Client: The target is a DUF4248 domain-containing protein from Parabacteroides: MENSFNQNRVWGWGELALQYFPNISQKSATMQLLKWVRVSDKLVDQLEASGWHPRKKFLTPRQKDYIVHHLGEP

The starting antibody Fv, with its heavy chain (HC) and light chain (LC) each numbered sequentially, is: VH: QVQLVQSGAEVKKPGASVKVSCKASGYDSSKYDMHWVRQAPGQGLEWMGYIDSDDDKAKYAQNFQDRVTMTRDTSISTAYMELSRLRSDDTAVYYCARGGDDYDTYALDYWGQGTTVTVSS VL: DIVMSQSPSSLSASVGDRVTITCKSSQSDSESSYGGNFIAWYQQKPGKSPKLLIYWIKYRDSGVPDRFSGSGSGTDFTLTISSLQPEDFATYYCQQGDGTFTFGQGTKLEIK

Predicted complex (target, then binder):
């Protein structure tokens, strides 16, 4: 079941957020994705171990994969 | 380098108004929220409100709602806070402070130097 | 209104000490659905503007030494300085934000 979210590239946080929340502003989508990620200690631990913090504007392919695996495909 | 430079100290009488300016440099000020925080002598920090970068609309702390106006002019990267009907207990240092980057609006990462407003008879 | 209660109001400590400052939020229920509030910590030295140390409970701002750490959940949050340095003597504020912003009353950290 391949989809576009398996692309092995750098993703913008806002770019990914708009896939999850396409009908609101990018600023609102960005904040809503942060709130969803924040709920899971396991996901946050994985992201931090790979060098992420909430102010990162871009995600490595691994960081994007952690989010999509945890939250499901948009 | 991010910098917030505020207008100079003001001495006002009760009943007057004061308008403090905050000029931003070193970043695109149109993409970040601007907050205002005050501190009375010897006291803690008191949040007054902010301007939302998405729509340029202000949200105010409830106890300032009827006396404060926050605006900005993005063409000169300058935010303003105007407090009307001044009282002696409005004597404080007034700070502008930038919200974090676009992804963290709940923290204030850069602060102006502060503007002292003294309200006395 | 949300209230942030800091403790202690002041403390004295020596260089090298481990220091813990606590902050308690009156917000505890549906507004904490994120697994905790958005908590920030600030340092302020006399005559200077506040400086951001910690955001989102535990993330250090750029350039903040790793001796500063934040933790907490629910309504209870802490700032820890693992080995106090001379430049750390200041007043510390917690701040909660989720719609409205509220600062704690401050904790003054003095040299013993």
């Amino acid at each position: 079941m391949e989809n576009s979210f398996n692309q092995n590239r750098v993703w913008g946080w806002g770019e990914l957020a708009l896939q999850y929340f396409p009908n609101i502003s990018q600023k609102s989508a960005t904040m809503q994705l942060l709130k969803w990620v924040r709920v899971s200690d396991k996901l946050v631990d994985q992201l931090e171990a790979s060098g992420w913090h909430p102010r990162k504007k871009f995600l490595t392919p691994r960081q994007k994969d952690y989010i999509v695996h945890h939250l499901g495909e948009p | 380098q991010v910098q917030l430079v505020q207008s100079g100290a003001e001495v006002k009488k009760p009943g007057a108004s004061v308008k403090v300016s905050c000029k931003a440099s070193g970043y695109d000020s149109s993409k970040y929220d601007m907050h205002w925080v005050r501190q009375a002598p010897g006291q803690g920090l008191e949040w007054m409100g902010y301007i939302d970068s998405d729509d340029d609309k202000a949200k105010y702390a409830q106890n300032f709602q009827d006396r404060v106006t926050m605006t900005r002019d993005t063409s000169i990267s300058t935010a303003y806070m105007e407090l009307s009907r001044l009282r002696s207990d409005d004597t404080a240092v007034y700070y502008c402070a930038r919200g974090g980057d676009d992804y963290d609006t709940y923290a204030l990462d850069y602060w102006g130097q502060g503007t002292t407003v003294t309200v006395s008879s | 209104d949300i209230v942030m209660s800091q403790s202690p109001s002041s403390l004295s400590a020596s260089v090298g000490d481990r220091v813990t400052i606590t902050c308690k939020s009156s917000q505890s229920d549906s507004e904490s659905s994120y697994g905790g509030n958005f908590i920030a910590w600030y340092q302020q030295k006399p005559g200077k503007s506040p400086k951001l140390l910690i955001y989102w409970i535990k993330y250090r701002d750029s350039g903040v030494p790793d001796r500063f750490s934040g933790s907490g959940s629910g309504t209870d949050f802490t700032l820890t300085i693992s080995s106090l340095q001379p430049e750390d003597f200041a007043t510390y504020y917690c701040q909660q934000g989720d719609g409205t912003f509220t600062f704690g009353q401050g904790t003054k950290l003095e040299i013993k």

Consultant: All the structures and outcomes we discuss are predicted by computation, and none has been measured in an experiment.

Client: The first trial changes LC tyrosine 59 to asparagine. The tyrosine, in CDR-L2, hydrogen-bonds to target Glu48 and rests against Glu48 and Pro54. Would you label this variant a gain, a loss or neutral for binding?

Consultant: A predicted loss. The complex cannot be placed reliably, so there are no new contacts to interpret, and the starting design remains our template.

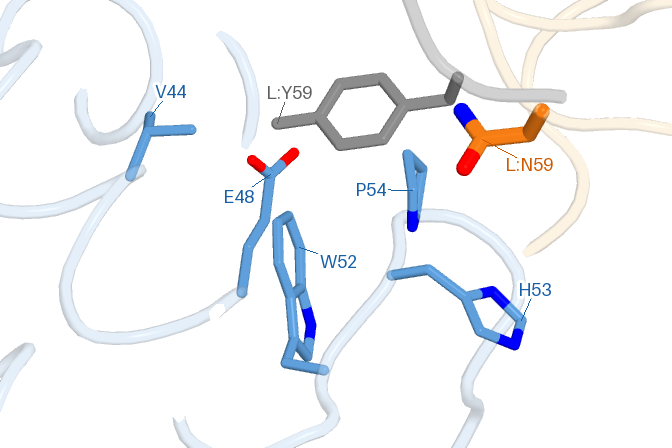
LC tyrosine 59 to asparagine, with the old side chain in gray, the new one in orange, and target residues including Glu48 and Pro54 in blue. Here and below, any dashes link polar atoms that lie close in one sampled model; the text follows the consensus of the predictions, so the two can differ.

Client: Take LC tyrosine 34 to proline with LC lysine 58 to arginine. The tyrosine lies against target Lys35, and the lysine forms a salt bridge with target Glu48. Is the pair harmful or helpful to the complex?

Consultant: Helpful, by prediction, and it becomes the template. LC Arg58 keeps the salt bridge, while LC Pro34 only grazes target Lys35 and Val39. Target Arg38 gains hydrogen bonds to the backbone of LC Gly35 and Gly36, plus contact with LC Phe38. Proline may settle CDR-L1 into a shape that suits Arg38, but neither mutation is tried alone.

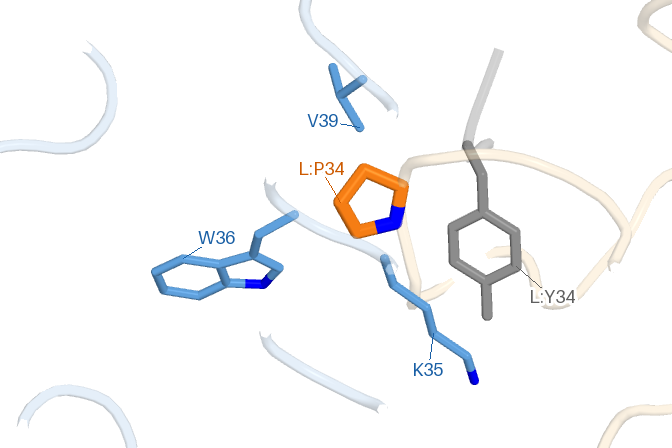
LC tyrosine 34 to proline, near target Lys35, Trp36 and Val39.

Client: Now HC aspartate 54 to glutamate, LC serine 33 to asparagine and LC asparagine 37 to valine. On the target, the aspartate hydrogen-bonds to Ser25 and touches Lys27, the serine brushes Lys35, and the old asparagine's backbone bonds to Arg38. Relative to the template, would these raise or lower binding?

Consultant: They are expected to raise it, and all three are carried forward. The new residues keep those same contacts, and LC Gly36 loses its backbone bond to target Arg38, so the contacts do not explain the gain.

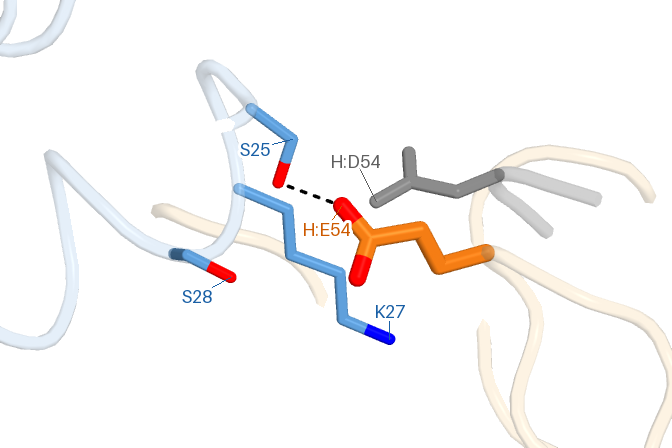
HC aspartate 54 to glutamate, beside target Ser25, Lys27 and Ser28.

Client: How about HC tyrosine 103 to threonine? This CDR-H3 ring sits against target Trp13 and Lys57. Gain, loss or neutral?

Consultant: Neutral in the prediction, so the template stands. Threonine gives up target Trp13, touches Thr30 and Lys57, and hydrogen-bonds to Lys57. The polar contact may compensate for the missing ring.

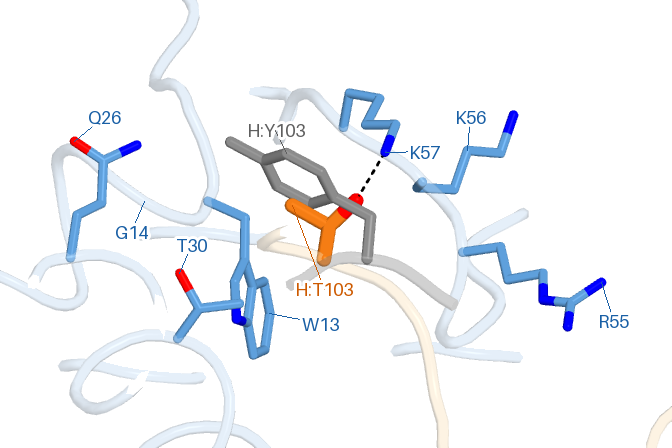
HC tyrosine 103 to threonine, with target Trp13, Thr30 and Lys57.

Client: Consider LC tyrosine 59 to asparagine on this template, where the tyrosine bonds to target Glu48 and lies against Glu48, His53 and Pro54. Harmful or helpful?

Consultant: Predicted to be harmful, so it is not kept. Asparagine retains the bond to target Glu48 but rests only on Pro54. HC Thr105 picks up target Pro54 and LC Phe38 picks up target Met31 and Leu34, while LC Gly35 and Val37 lose their backbone bonds to target Arg38. In this background, the rearrangement apparently costs more than it returns.

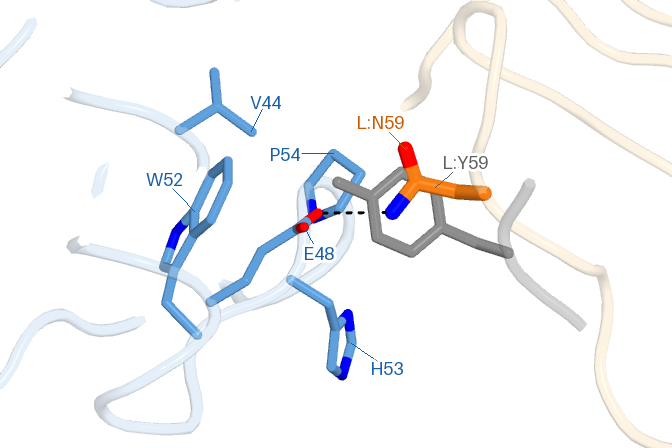
LC tyrosine 59 to asparagine, facing target Glu48, His53 and Pro54.

Client: Next come LC glycine 36 to glutamate, LC tyrosine 55 to glycine and LC serine 62 to glycine. The original glycine skims target Lys35 and Arg38, the framework tyrosine covers target Pro54 and Arg55, and the serine just reaches Arg55. Would binding rise or fall?

Consultant: It is predicted to fall sharply, and we keep the template. LC Glu36 forms a salt bridge with target Lys35, and HC Glu54 adds a bond to the target Lys27 backbone. However, neither new glycine holds a contact, and LC Gly35 loses its bond to target Arg38. Stripping the ring away from target Pro54 and Arg55 plausibly outweighs the added charge pair.

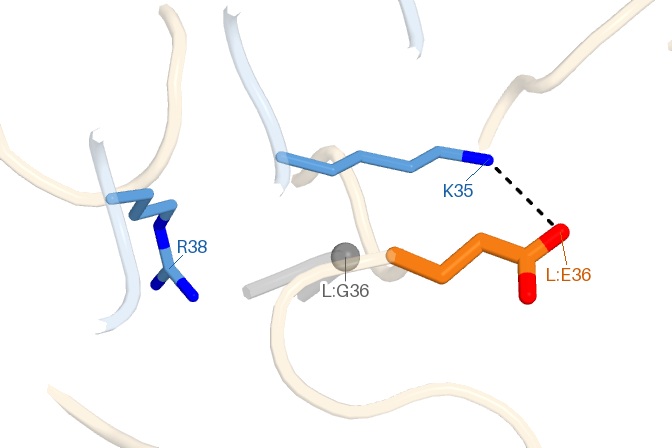
LC glycine 36 to glutamate, near target Lys35 and Arg38.

Client: How would you label HC aspartate 33 to asparagine with LC tyrosine 55 to valine? The aspartate forms a salt bridge with target Lys27, and the tyrosine covers target Pro54 and Arg55.

Consultant: A large predicted loss, so both are dropped. HC Asn33 offers target Lys27 only an uncharged hydrogen bond, and LC Val55 reaches target Arg55 but misses Pro54. New contacts from HC Thr105 to target Lys27 and from the LC Arg60 backbone to target His53 do not compensate. The lost charge, the lost ring or both could be responsible.

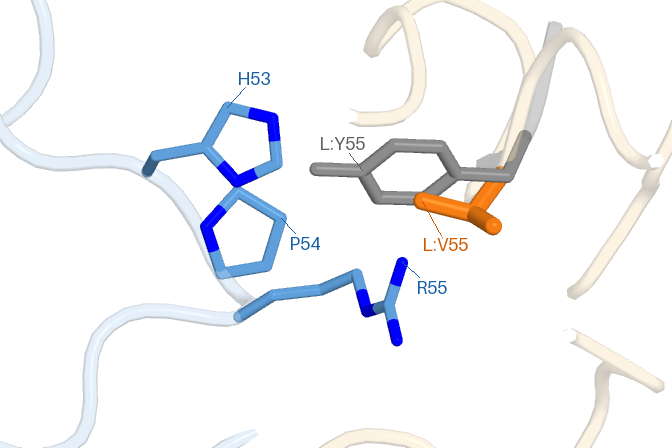
LC tyrosine 55 to valine, beside target His53, Pro54 and Arg55.

Client: Suppose we combine HC tyrosine 103 to tryptophan, HC tyrosine 106 to phenylalanine and LC phenylalanine 38 to valine. On the target, the first touches Trp13 and Lys57, the second Met31, and the third Lys35 and Arg38. Does that help or harm the complex?

Consultant: It is expected to harm it, leaving the template as it is. HC Trp103 shifts onto target Arg55, Lys56 and Lys57, HC Phe106 keeps target Met31, and LC Val38 has no lasting contact. Valine is probably too short to meet the long carbon stretches of target Lys35 and Arg38, though the HC mutations may contribute.

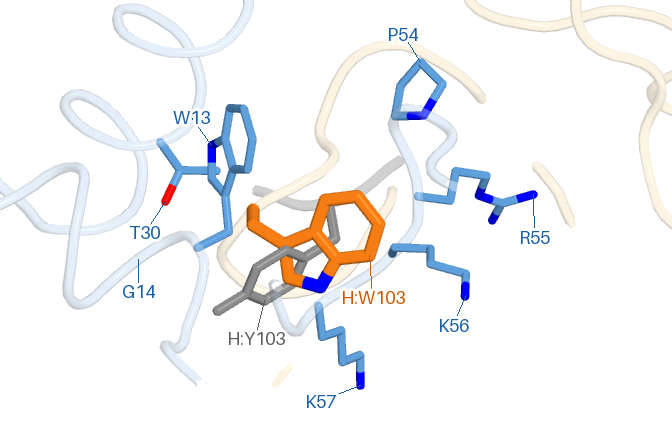
HC tyrosine 103 to tryptophan, among target Trp13, Arg55, Lys56 and Lys57.

Client: What of HC serine 30 to alanine, LC glycine 36 to asparagine and LC valine 37 to asparagine? The serine has no stable contact, the glycine skims target Lys35 and Arg38, and the valine's backbone bonds to Arg38. Would they raise or lower binding?

Consultant: Lower it greatly, according to the prediction, and none is kept. No dependable arrangement of the complex emerges, so the contacts cannot tell us why.

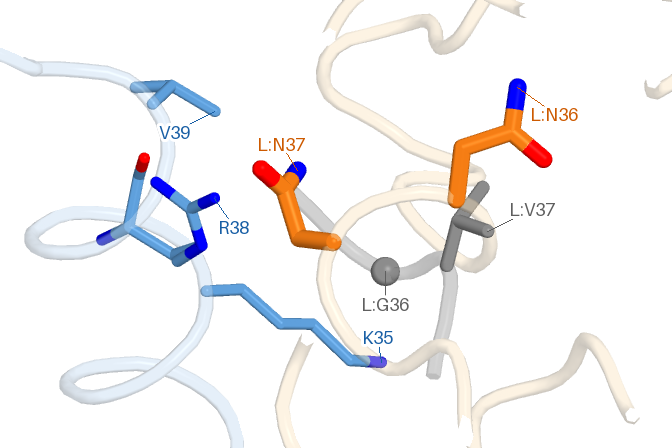
LC valine 37 to asparagine and LC glycine 36 to asparagine, with target Lys35, Arg38 and Val39.

Client: Another trial joins HC tyrosine 106 to glycine, LC glycine 36 to asparagine and LC tyrosine 59 to asparagine. On the target, the first touches Met31, the second skims Lys35 and Arg38, and the third engages Glu48, His53 and Pro54. Gain, loss or neutral?

Consultant: A predicted gain, giving a new template. HC Gly106 and LC Asn36 make no steady contact, while LC Asn59 bonds to target Glu48 and touches Pro54. HC Asp104 now meets target Met31, HC Thr105 meets target Pro54, and HC Glu54 bonds to the target Lys27 backbone, although the CDR-L1 backbone bonds to target Arg38 disappear. LC Asn59 is unfavorable alone, so its companions matter here. Perhaps removing the bulky HC ring lets CDR-H3 settle closer.

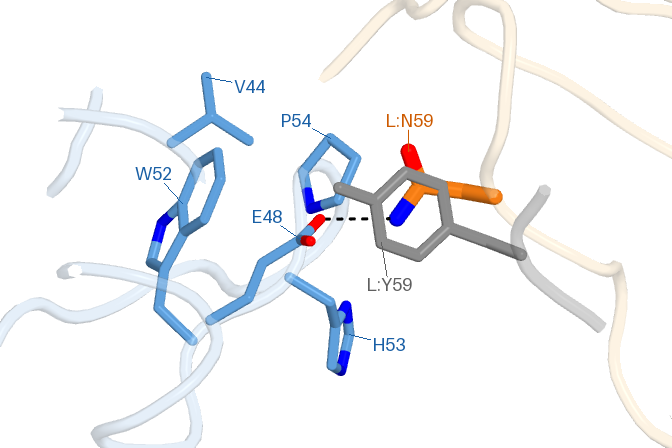
LC tyrosine 59 to asparagine, near target Glu48, Trp52 and Pro54.

Client: Then LC phenylalanine 38 to glutamate, LC asparagine 59 to tyrosine and LC aspartate 61 to tryptophan. On the target, the phenylalanine covers Met31, Leu34 and Lys35, the asparagine engages Glu48 and Pro54, and the aspartate pairs with Arg55. Harmful or helpful?

Consultant: Predicted to be very harmful, so the template holds. The binder's placement is too uncertain to read. Putting a charge against a greasy patch and removing a salt bridge are both plausible causes.

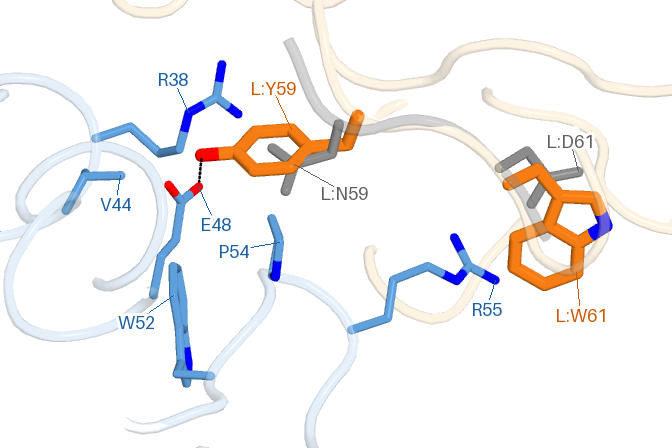
LC asparagine 59 to tyrosine and LC aspartate 61 to tryptophan, with target Glu48, Pro54 and Arg55.

Client: Take HC tyrosine 103 to asparagine, LC glutamate 31 to serine and LC glycine 35 to aspartate. The tyrosine leans on target Trp13 and Lys57, the glutamate has no regular partner, and the glycine brushes target Lys35. Would binding go up or down?

Consultant: Neither; predicted binding is about unchanged, and the template stays. HC Asn103 keeps the tyrosine's partners and bonds to the target Lys56 backbone, while the LC positions remain peripheral. A ring appears dispensable at HC position 103.

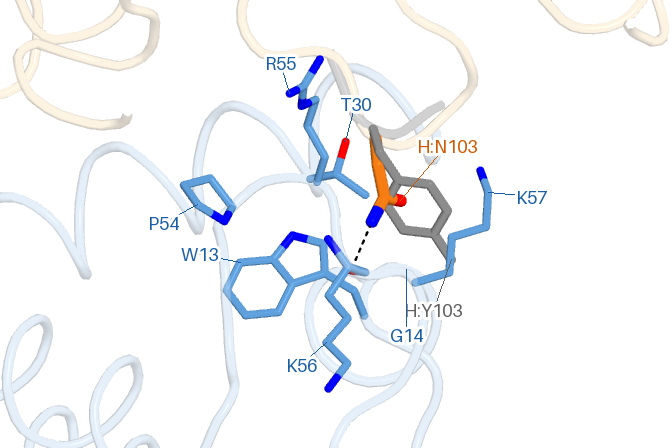
HC tyrosine 103 to asparagine, beside target Trp13, Lys56 and Lys57.

Client: Now label HC aspartate 33 to methionine, HC aspartate 102 to threonine and HC tyrosine 103 to glutamate. On the target, the first pairs with Lys27, the second bonds to Gln26 and through its backbone to Thr30, and the third touches Trp13 and Lys57.

Consultant: A large computed loss, and nothing carries forward. HC Met33 touches target Lys27 without a salt bridge, and HC Glu54 loses its hold on target Ser25 and Lys27. HC Thr102 keeps only the backbone bond, while HC Glu103 retains the tyrosine's partners. As with asparagine at HC position 33, weakening the acidic cluster around target Lys27 is a likely cause, though not an isolated one.

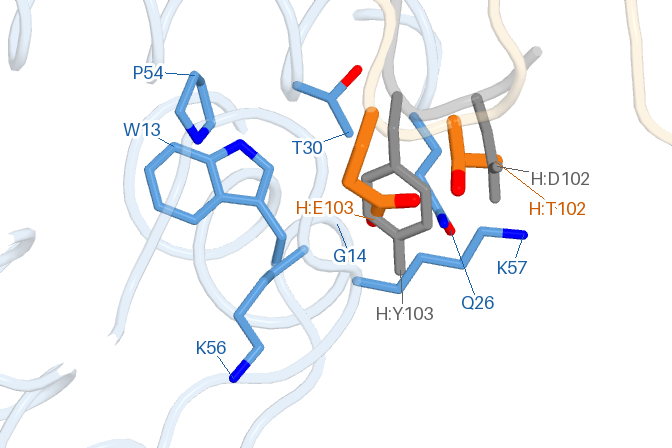
HC tyrosine 103 to glutamate and HC aspartate 102 to threonine, with target Trp13, Gln26, Thr30 and Lys57.

Client: Is HC alanine 107 to glutamate with LC arginine 58 to asparagine harmful or helpful? The alanine grazes target Arg55. The arginine forms salt bridges with target Asp45 and Glu48 but sits near the similarly charged target Arg38.

Consultant: Neither; it is modelled as roughly neutral and is not adopted. HC Glu107 pairs with target Arg55, LC Asn58 hydrogen-bonds to target Arg38, and LC Pro34 reaches target Trp36. The arginine's salt bridges go, as do the contacts of LC Trp56 with target Val44 and LC Asn59 with target Glu48. The gains and losses seem to cancel.

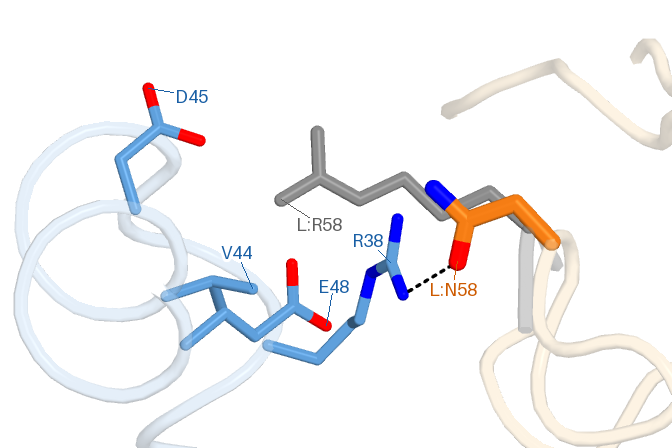
LC arginine 58 to asparagine, among target Arg38, Val44, Asp45 and Glu48.

Client: Consider HC glutamate 54 to aspartate, HC aspartate 104 to threonine and LC valine 37 to phenylalanine. On the target, the first bonds to Ser25 and the Lys27 backbone, the second lies against Lys27 and Met31, and the third against Lys35 and Arg38. Would these raise or lower binding?

Consultant: They are expected to lower it substantially, so the template is retained. There is no trustworthy bound structure. Phenylalanine might crowd the target helix, or the shorter acid might lose reach, but both are conjecture.

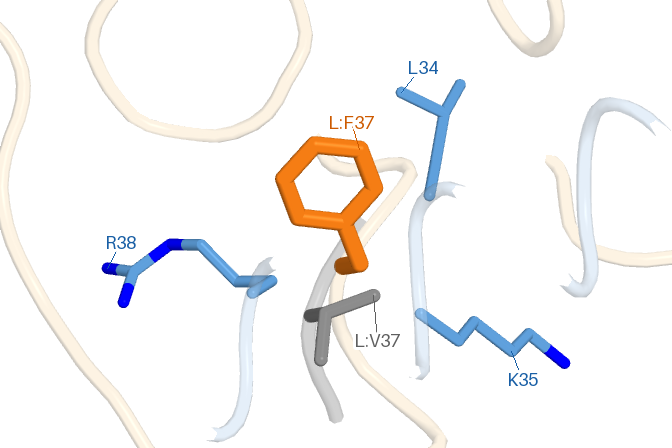
LC valine 37 to phenylalanine, near target Leu34, Lys35 and Arg38.

Client: What about HC aspartate 104 to glycine with LC aspartate 98 to glutamate? The former touches target Lys27 and Met31, and the latter forms a salt bridge with target Lys35. Gain, loss or neutral?

Consultant: Neutral, as computed, with no change of template. HC Gly104 only brushes target Met31 and Leu34, while LC Glu98 keeps the salt bridge and also lies along target Lys35. The longer acid may offset the contact given up by glycine.

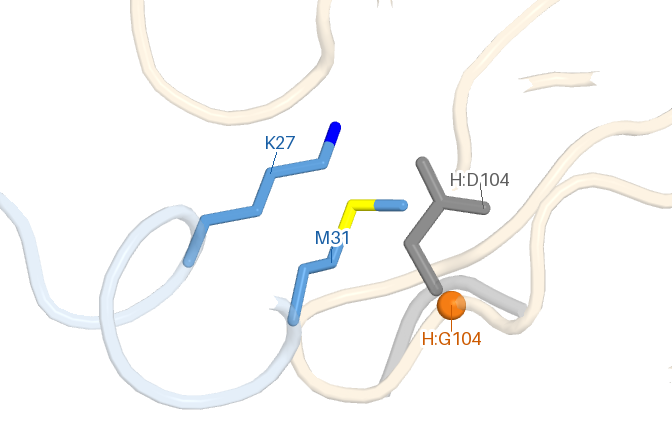
HC aspartate 104 to glycine, beside target Lys27 and Met31.

Client: Is HC tyrosine 103 to threonine harmful or helpful on the present template? The tyrosine still rests on target Trp13 and Lys57.

Consultant: Helpful in the prediction, and it is kept. Threonine hydrogen-bonds to the target Arg55 backbone and nestles against Arg55 and Lys57, while HC Asp102 loses its bond to target Gln26. This mutation is neutral on the earlier template, so the benefit depends on context. Nearby HC Gly106 may let the loop present threonine differently.

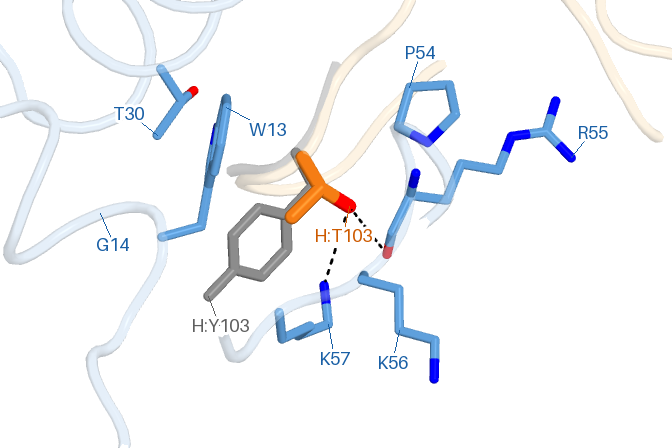
HC tyrosine 103 to threonine, with target Trp13, Arg55 and Lys57.

Client: Which design comes out best overall?

Consultant: That latest template, which is predicted to bind far better than the start and has a confidently modelled interface. It carries HC Glu54, Thr103 and Gly106, with LC Asn33, Pro34, Asn36, Val37, Arg58 and Asn59. Its sequence is: VH: QVQLVQSGAEVKKPGASVKVSCKASGYDSSKYDMHWVRQAPGQGLEWMGYIDSEDDKAKYAQNFQDRVTMTRDTSISTAYMELSRLRSDDTAVYYCARGGDDTDTGALDYWGQGTTVTVSS VL: DIVMSQSPSSLSASVGDRVTITCKSSQSDSESNPGNVFIAWYQQKPGKSPKLLIYWIRNRDSGVPDRFSGSGSGTDFTLTISSLQPEDFATYYCQQGDGTFTFGQGTKLEIK

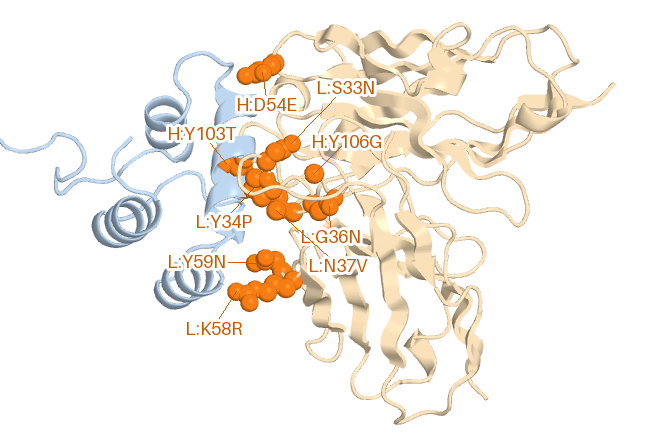
The whole final complex, with the target in pale blue, the binder in pale orange, and side chains that differ from the start as orange spheres.

Client: So what does this target want from a binder?

Consultant: The predictions favor acids facing its basic residues. HC Asp33, Asp52 and Glu54 surround target Lys27, and HC Asp101 and Asp102 pair with target Lys57. LC Asp61 meets target Arg55, and LC Asp98 meets target Lys35.

They also favor aromatic rings on its nonpolar surfaces, including the carbon stretches of lysine and arginine. LC Phe38 covers target Met31, Leu34 and Lys35; LC Tyr55 covers target Pro54 and Arg55; and LC Trp56, never varied here, spans target Leu34, Arg38, Val44, Trp52 and Pro54. Compact LC Pro34 and Val37 fit along the helix around target Lys35.

Elsewhere, smaller residues are favored conditionally. Threonine suits HC position 103 in the later background, and LC Asn59 is part of a gain only alongside HC Gly106 and LC Asn36. The predictions argue against removing the charge at HC Asp33 or LC Asp61, or the rings at LC Phe38 and Tyr55, though each warning rests on combined mutations. They favor preserving those contacts over trading them for a new salt bridge elsewhere.